Engineer: How does an antibody grip a helical surface where greasy side chains lie among charged ones? The target is the protein component of ribonuclease P from Pseudomonadota.

Target: MDRLRKRRDFLAAARARKRAEQGLVLQARERGDNAPPRIGFTVTRKVGCAVERNRAKRRLRAAAAEVLSLAAKDGYDYVLIGRQATLTRSWPDLLTDLSRALAAVHGKGERTGHPSRPKRSDSGKDRPHG

Starting Fv: VH: EVQLVQSGPELKKPGASVKVSCKASGYNFIGSIINWVRQAPGQGLEWMGWIIVVIGKPTYADDFKGRFVFSLDTSVSTAYLQISSLKAEDTAVYYCERMEGPSNWGQGTLVTVSS VL: DIQVTQSPSSLSASVGDRVTITCITSTDILSNLNWYQQKPGKVPKLLISGASSLQPGVPSRFSGSGSGTDFTLTISSLQPEDVATYYCLQTIDAPVTFGQGTKVEIK

Analyst: It has to cover the nonpolar groups while leaving the polar ones partners or water. Every structure and binding outcome here is a computer prediction, not a measurement. HC and LC mark the antibody's heavy and light chains, each numbered sequentially.

Engineer: What happens with HC isoleucine 52 to phenylalanine plus LC leucine 30 to aspartate?

Analyst: The mutant ranks far worse than the starting design. HC Ile52 only grazes the target, whereas phenylalanine rests against target Val67 and Leu95. LC position 30 still meets target Thr88. However, the pose shifts: HC Val54 leaves target Ser99, and HC Lys57 loses its salt bridge to target Glu66. The ring may be too bulky, though either substitution could be responsible.

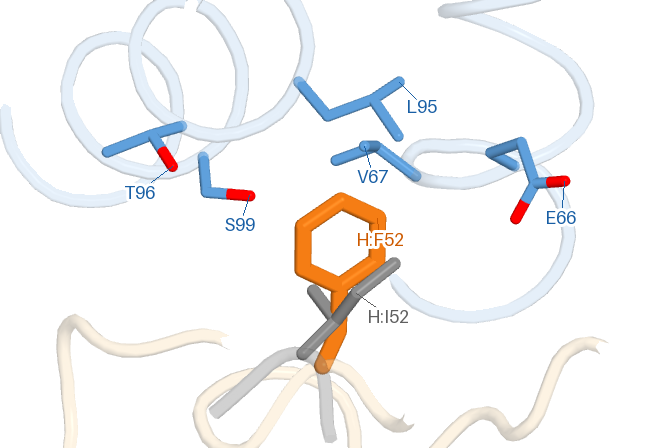
HC isoleucine 52 to phenylalanine near target Val67 and Leu95, with the old side chain gray, the new one orange and target residues blue. Each close-up shows one of several predicted models, with close polar atoms joined by dashes; the text goes by what most predictions agree on, which may be fewer bonds.

Engineer: And LC isoleucine 92 to proline?

Analyst: It is predicted to weaken binding greatly. Neither residue makes much contact, but neighbouring LC Thr91 loses its backbone hydrogen bond to target Trp91, and LC Asn32 loses its bond to the target Thr88 backbone. Proline restricts backbone geometry and probably distorts this CDR-L3 loop.

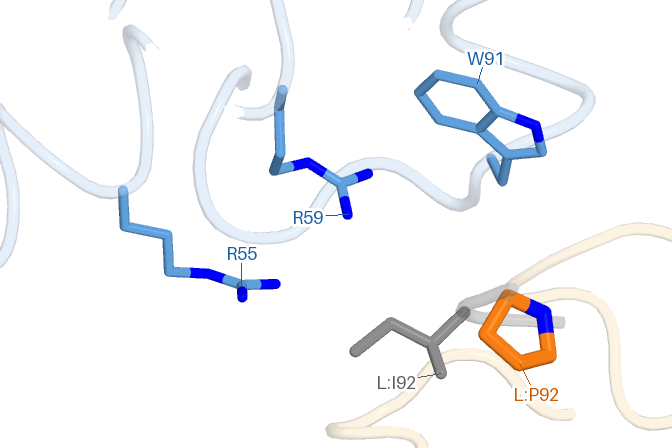
LC isoleucine 92 to proline, with target Arg55, Arg59 and Trp91.

Engineer: What about HC glycine 31 to aspartate, in CDR-H1?

Analyst: That ranks far worse. Glycine scarcely reaches the target, while aspartate lies against target Arg100 without forming a salt bridge. LC Asn32 and LC Thr91 lose their packing on target Ser90 and Pro92, so the added side chain may unsettle the fit.

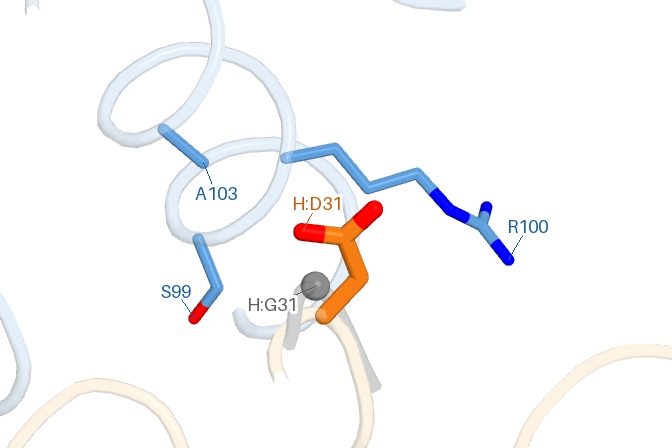
HC glycine 31 to aspartate, with target Ser99, Arg100 and Ala103.

Engineer: How does LC isoleucine 92 to leucine fare?

Analyst: It is predicted to impair binding. Both isomers merely brush target Arg55, Arg59 and Trp91, but LC Asn32 again loses its bond to target Thr88. Branching close to the backbone, as in isoleucine, may help shape the loop.

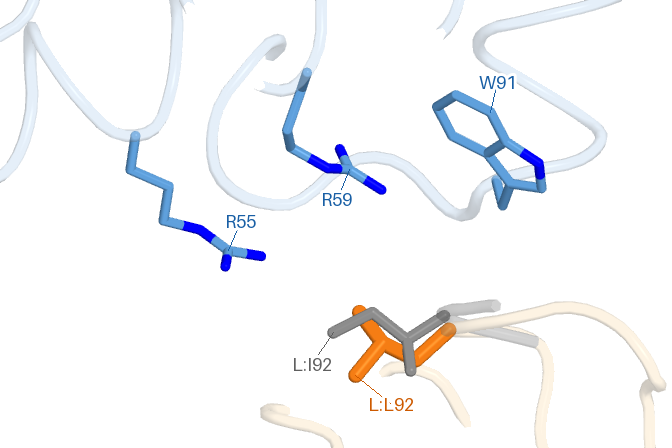
LC isoleucine 92 to leucine beside target Arg55, Arg59 and Trp91.

Engineer: And LC asparagine 32 to serine, in CDR-L1?

Analyst: This mutant ranks worse. The asparagine hydrogen-bonds to the backbone of target Thr88 and Ser90, and serine is apparently too short to do so. HC Ile33 also loses contact with target Pro92.

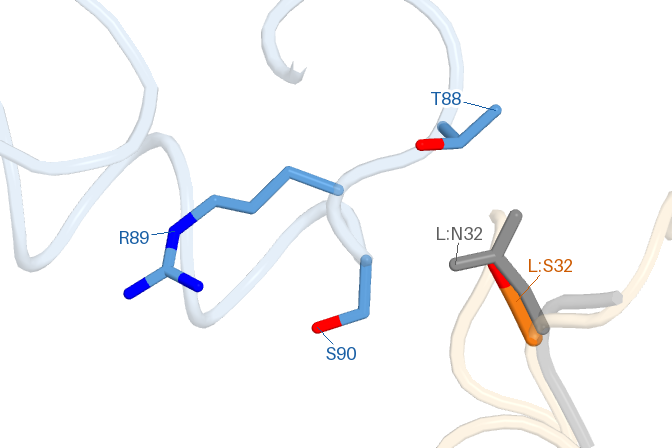
LC asparagine 32 to serine, with target Thr88, Arg89 and Ser90.

Engineer: What about LC serine 49 to arginine with LC isoleucine 92 to valine?

Analyst: The pair is predicted to strengthen binding and becomes the working design. The framework serine has no stable contact, whereas arginine forms a salt bridge with target Asp93. Valine touches as little as isoleucine and keeps its branching near the backbone. Neither substitution can take the credit alone.

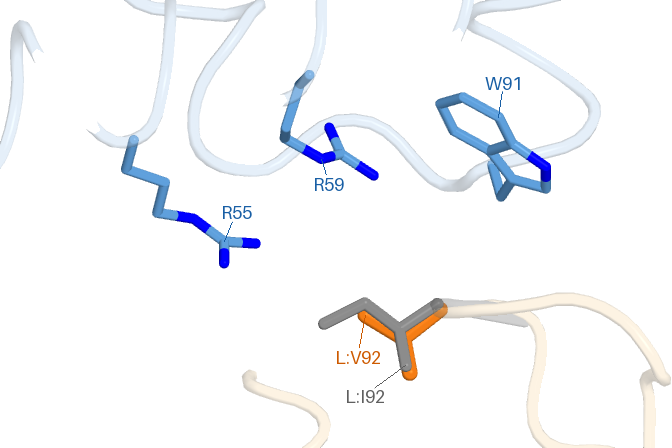
LC isoleucine 92 to valine, with target Arg55, Arg59 and Trp91.

Engineer: From there, HC tryptophan 50 to isoleucine plus HC methionine 99 to phenylalanine?

Analyst: The combination is predicted to be severely damaging. The CDR-H2 tryptophan covers target Trp91, Pro92 and Leu95, while isoleucine only skims Leu95. HC Phe99 meets target Pro92 as methionine does, and several LC packing contacts disappear. Losing the broad indole ring is a plausible cause, though the phenylalanine may contribute.

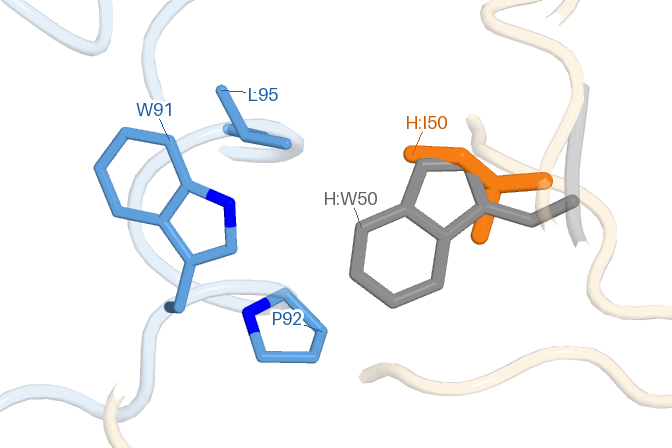
HC tryptophan 50 to isoleucine, with target Trp91, Pro92 and Leu95.

Engineer: And HC isoleucine 33 to leucine with HC isoleucine 34 to methionine?

Analyst: This ranks better, so both join the working design. HC Leu33 sits against target Pro92 and Leu95 just as isoleucine does, and HC position 34 has no lasting target contact either way. The contacts don't explain the gain.

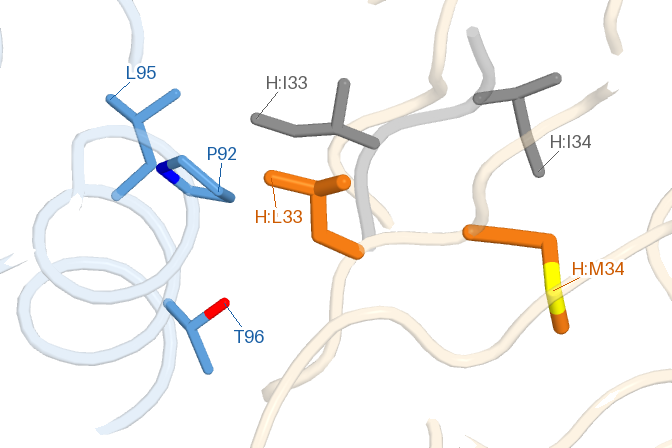
HC isoleucine 33 to leucine and isoleucine 34 to methionine, with target Pro92, Leu95 and Thr96.

Engineer: What does LC threonine 91 to tyrosine do?

Analyst: It is predicted to impair binding sharply. Tyrosine presses against target Ser90 and Pro92, but the backbone hydrogen bond to target Trp91 is gone. So are the backbone bonds made by LC Asn32 and the LC Arg49 salt bridge. The ring probably holds these polar partners apart.

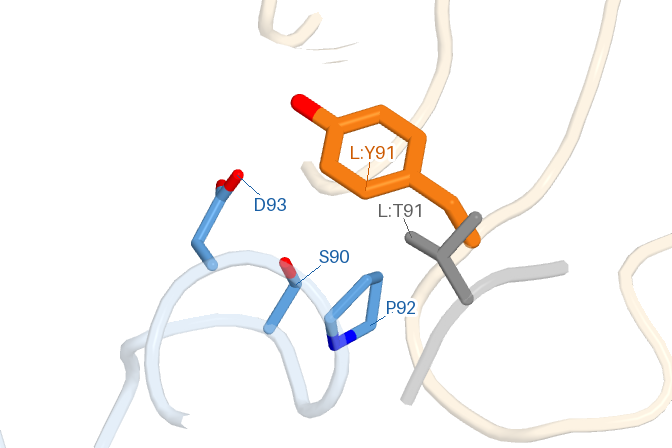
LC threonine 91 to tyrosine, with target Ser90, Pro92 and Asp93.

Engineer: How about HC lysine 57 to arginine plus HC methionine 99 to glutamate?

Analyst: The mutant ranks much worse. Arginine keeps the salt bridge to target Glu66 but lacks lysine's hydrogen bond to that residue's backbone, and the pose moves. HC Glu99 puts a charge against nonpolar target Pro92, which may be costly, although the two effects can't be separated.

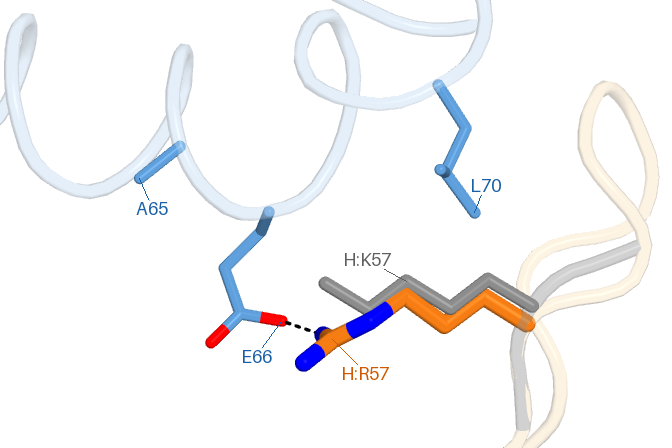
HC lysine 57 to arginine, with target Ala65, Glu66 and Leu70.

Engineer: And LC leucine 30 to methionine with LC arginine 49 to lysine?

Analyst: They are predicted to be tolerated, with no real change, so the working design stands. Methionine keeps the contact with target Thr88 and also reaches target Arg55. Lysine preserves the salt bridge to target Asp93.

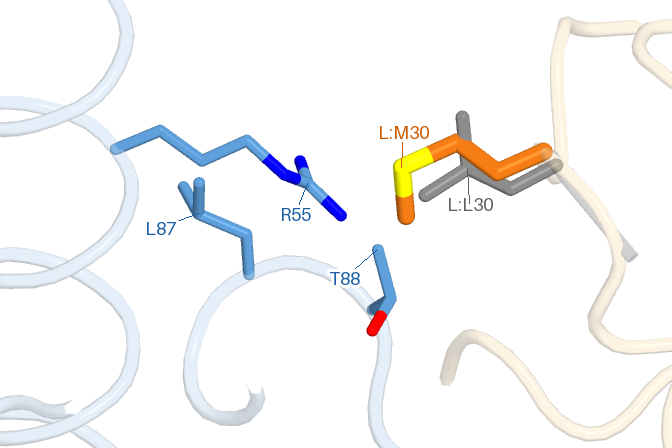
LC leucine 30 to methionine, with target Arg55, Leu87 and Thr88.

Engineer: What about HC isoleucine 55 to alanine, in CDR-H2?

Analyst: It is predicted to improve binding and is carried into the working design. Isoleucine touches target Val67 and Ala71, and alanine keeps only Val67. However, HC Ile52 now packs against target Leu95, and HC Lys57 against target Glu66. The smaller side chain may let the loop settle closer.

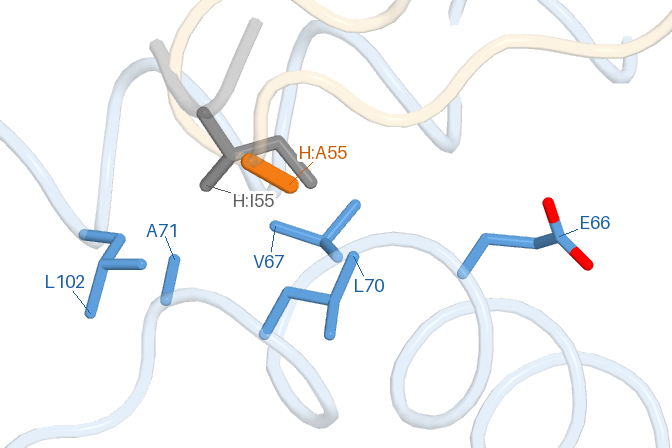
HC isoleucine 55 to alanine, with target Glu66, Val67, Leu70 and Ala71.

Engineer: And LC arginine 49 to isoleucine?

Analyst: It ranks about the same and is not adopted. Isoleucine gives up the salt bridge to target Asp93 and finds no steady contact instead. That bridge therefore seems dispensable here, which cautions against crediting it for the earlier paired gain.

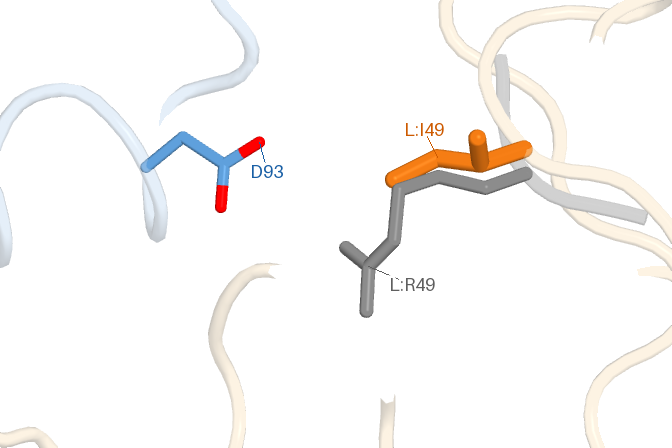
LC arginine 49 to isoleucine, with target Asp93.

Engineer: What comes of HC isoleucine 52 to methionine plus HC lysine 57 to histidine?

Analyst: Together they are predicted to weaken binding. HC Ile52 now spans target Glu66, Val67 and Leu95, but methionine retains only Leu95, which HC Leu33 stops touching. Histidine lies against target Glu66 and Leu70 as lysine does. Poorer nonpolar packing may be the cause, though neither substitution is isolated.

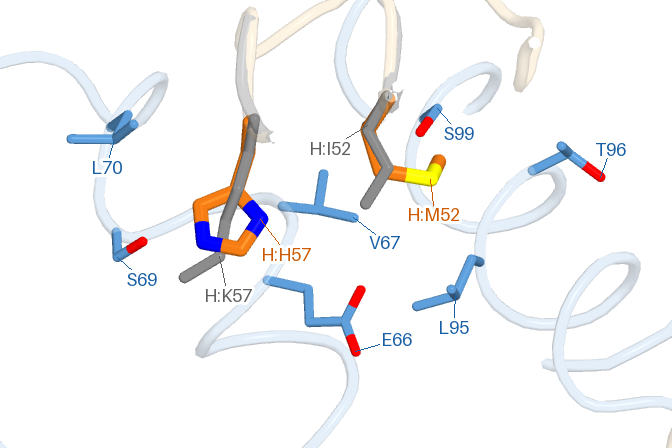
HC isoleucine 52 to methionine and lysine 57 to histidine, with target Glu66, Val67, Leu70 and Leu95.

Engineer: And HC glycine 31 to tyrosine?

Analyst: That ranks worse. Unlike glycine, tyrosine lies along target Arg100 and Ala103 and hydrogen-bonds to target Glu110, so the contacts don't account for the decline. Since aspartate also fares poorly, the loop may depend on glycine's small size or backbone freedom.

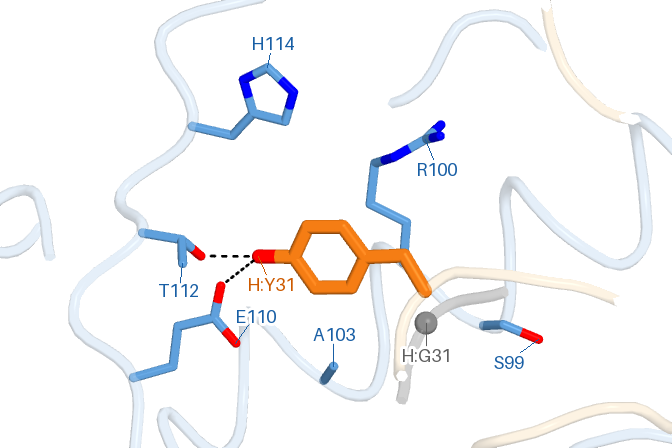
HC glycine 31 to tyrosine, with target Arg100, Ala103 and Glu110.

Engineer: Which design comes out best overall?

Analyst: The working design carrying HC Leu33, Met34 and Ala55 with LC Arg49 and Val92. It ranks far better than the start, and its interface is predicted with confidence.

Final Fv: VH: EVQLVQSGPELKKPGASVKVSCKASGYNFIGSLMNWVRQAPGQGLEWMGWIIVVAGKPTYADDFKGRFVFSLDTSVSTAYLQISSLKAEDTAVYYCERMEGPSNWGQGTLVTVSS VL: DIQVTQSPSSLSASVGDRVTITCITSTDILSNLNWYQQKPGKVPKLLIRGASSLQPGVPSRFSGSGSGTDFTLTISSLQPEDVATYYCLQTVDAPVTFGQGTKVEIK

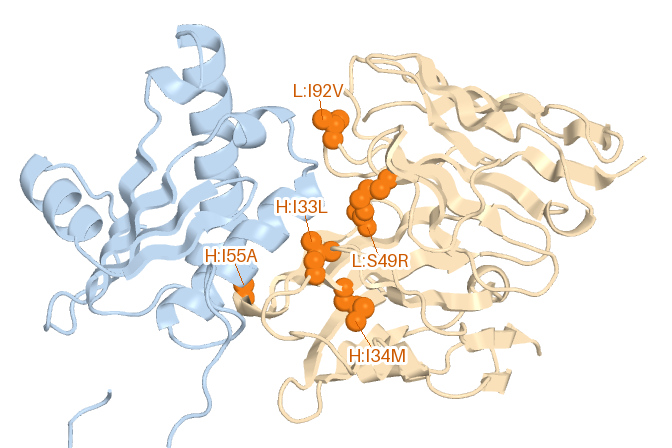
The whole final complex, with the target pale blue, the binder pale orange and side chains that differ from the start as orange spheres.

Engineer: So what does this target want from a binder?

Analyst: The predictions favor nonpolar cover for target Trp91, Pro92 and Leu95, supplied by the broad ring of HC Trp50 with aliphatic HC Leu33, Ile52 and Met99. Beside target Val67, they favor a small residue at HC 55. They also favor hydrogen bonds to the target backbone at Thr88, Ser90 and Trp91, made by LC Asn32 and the backbone of a compact LC Thr91, with valine or isoleucine at LC 92. The charge at LC 49 appears optional.

They disfavor proline or leucine at LC 92, a bulky ring at LC 91, serine at LC 32 and replacing HC Gly31. Shrinking HC Trp50, enlarging HC Ile52 and charging HC 99 also look risky, although that evidence comes only from paired substitutions.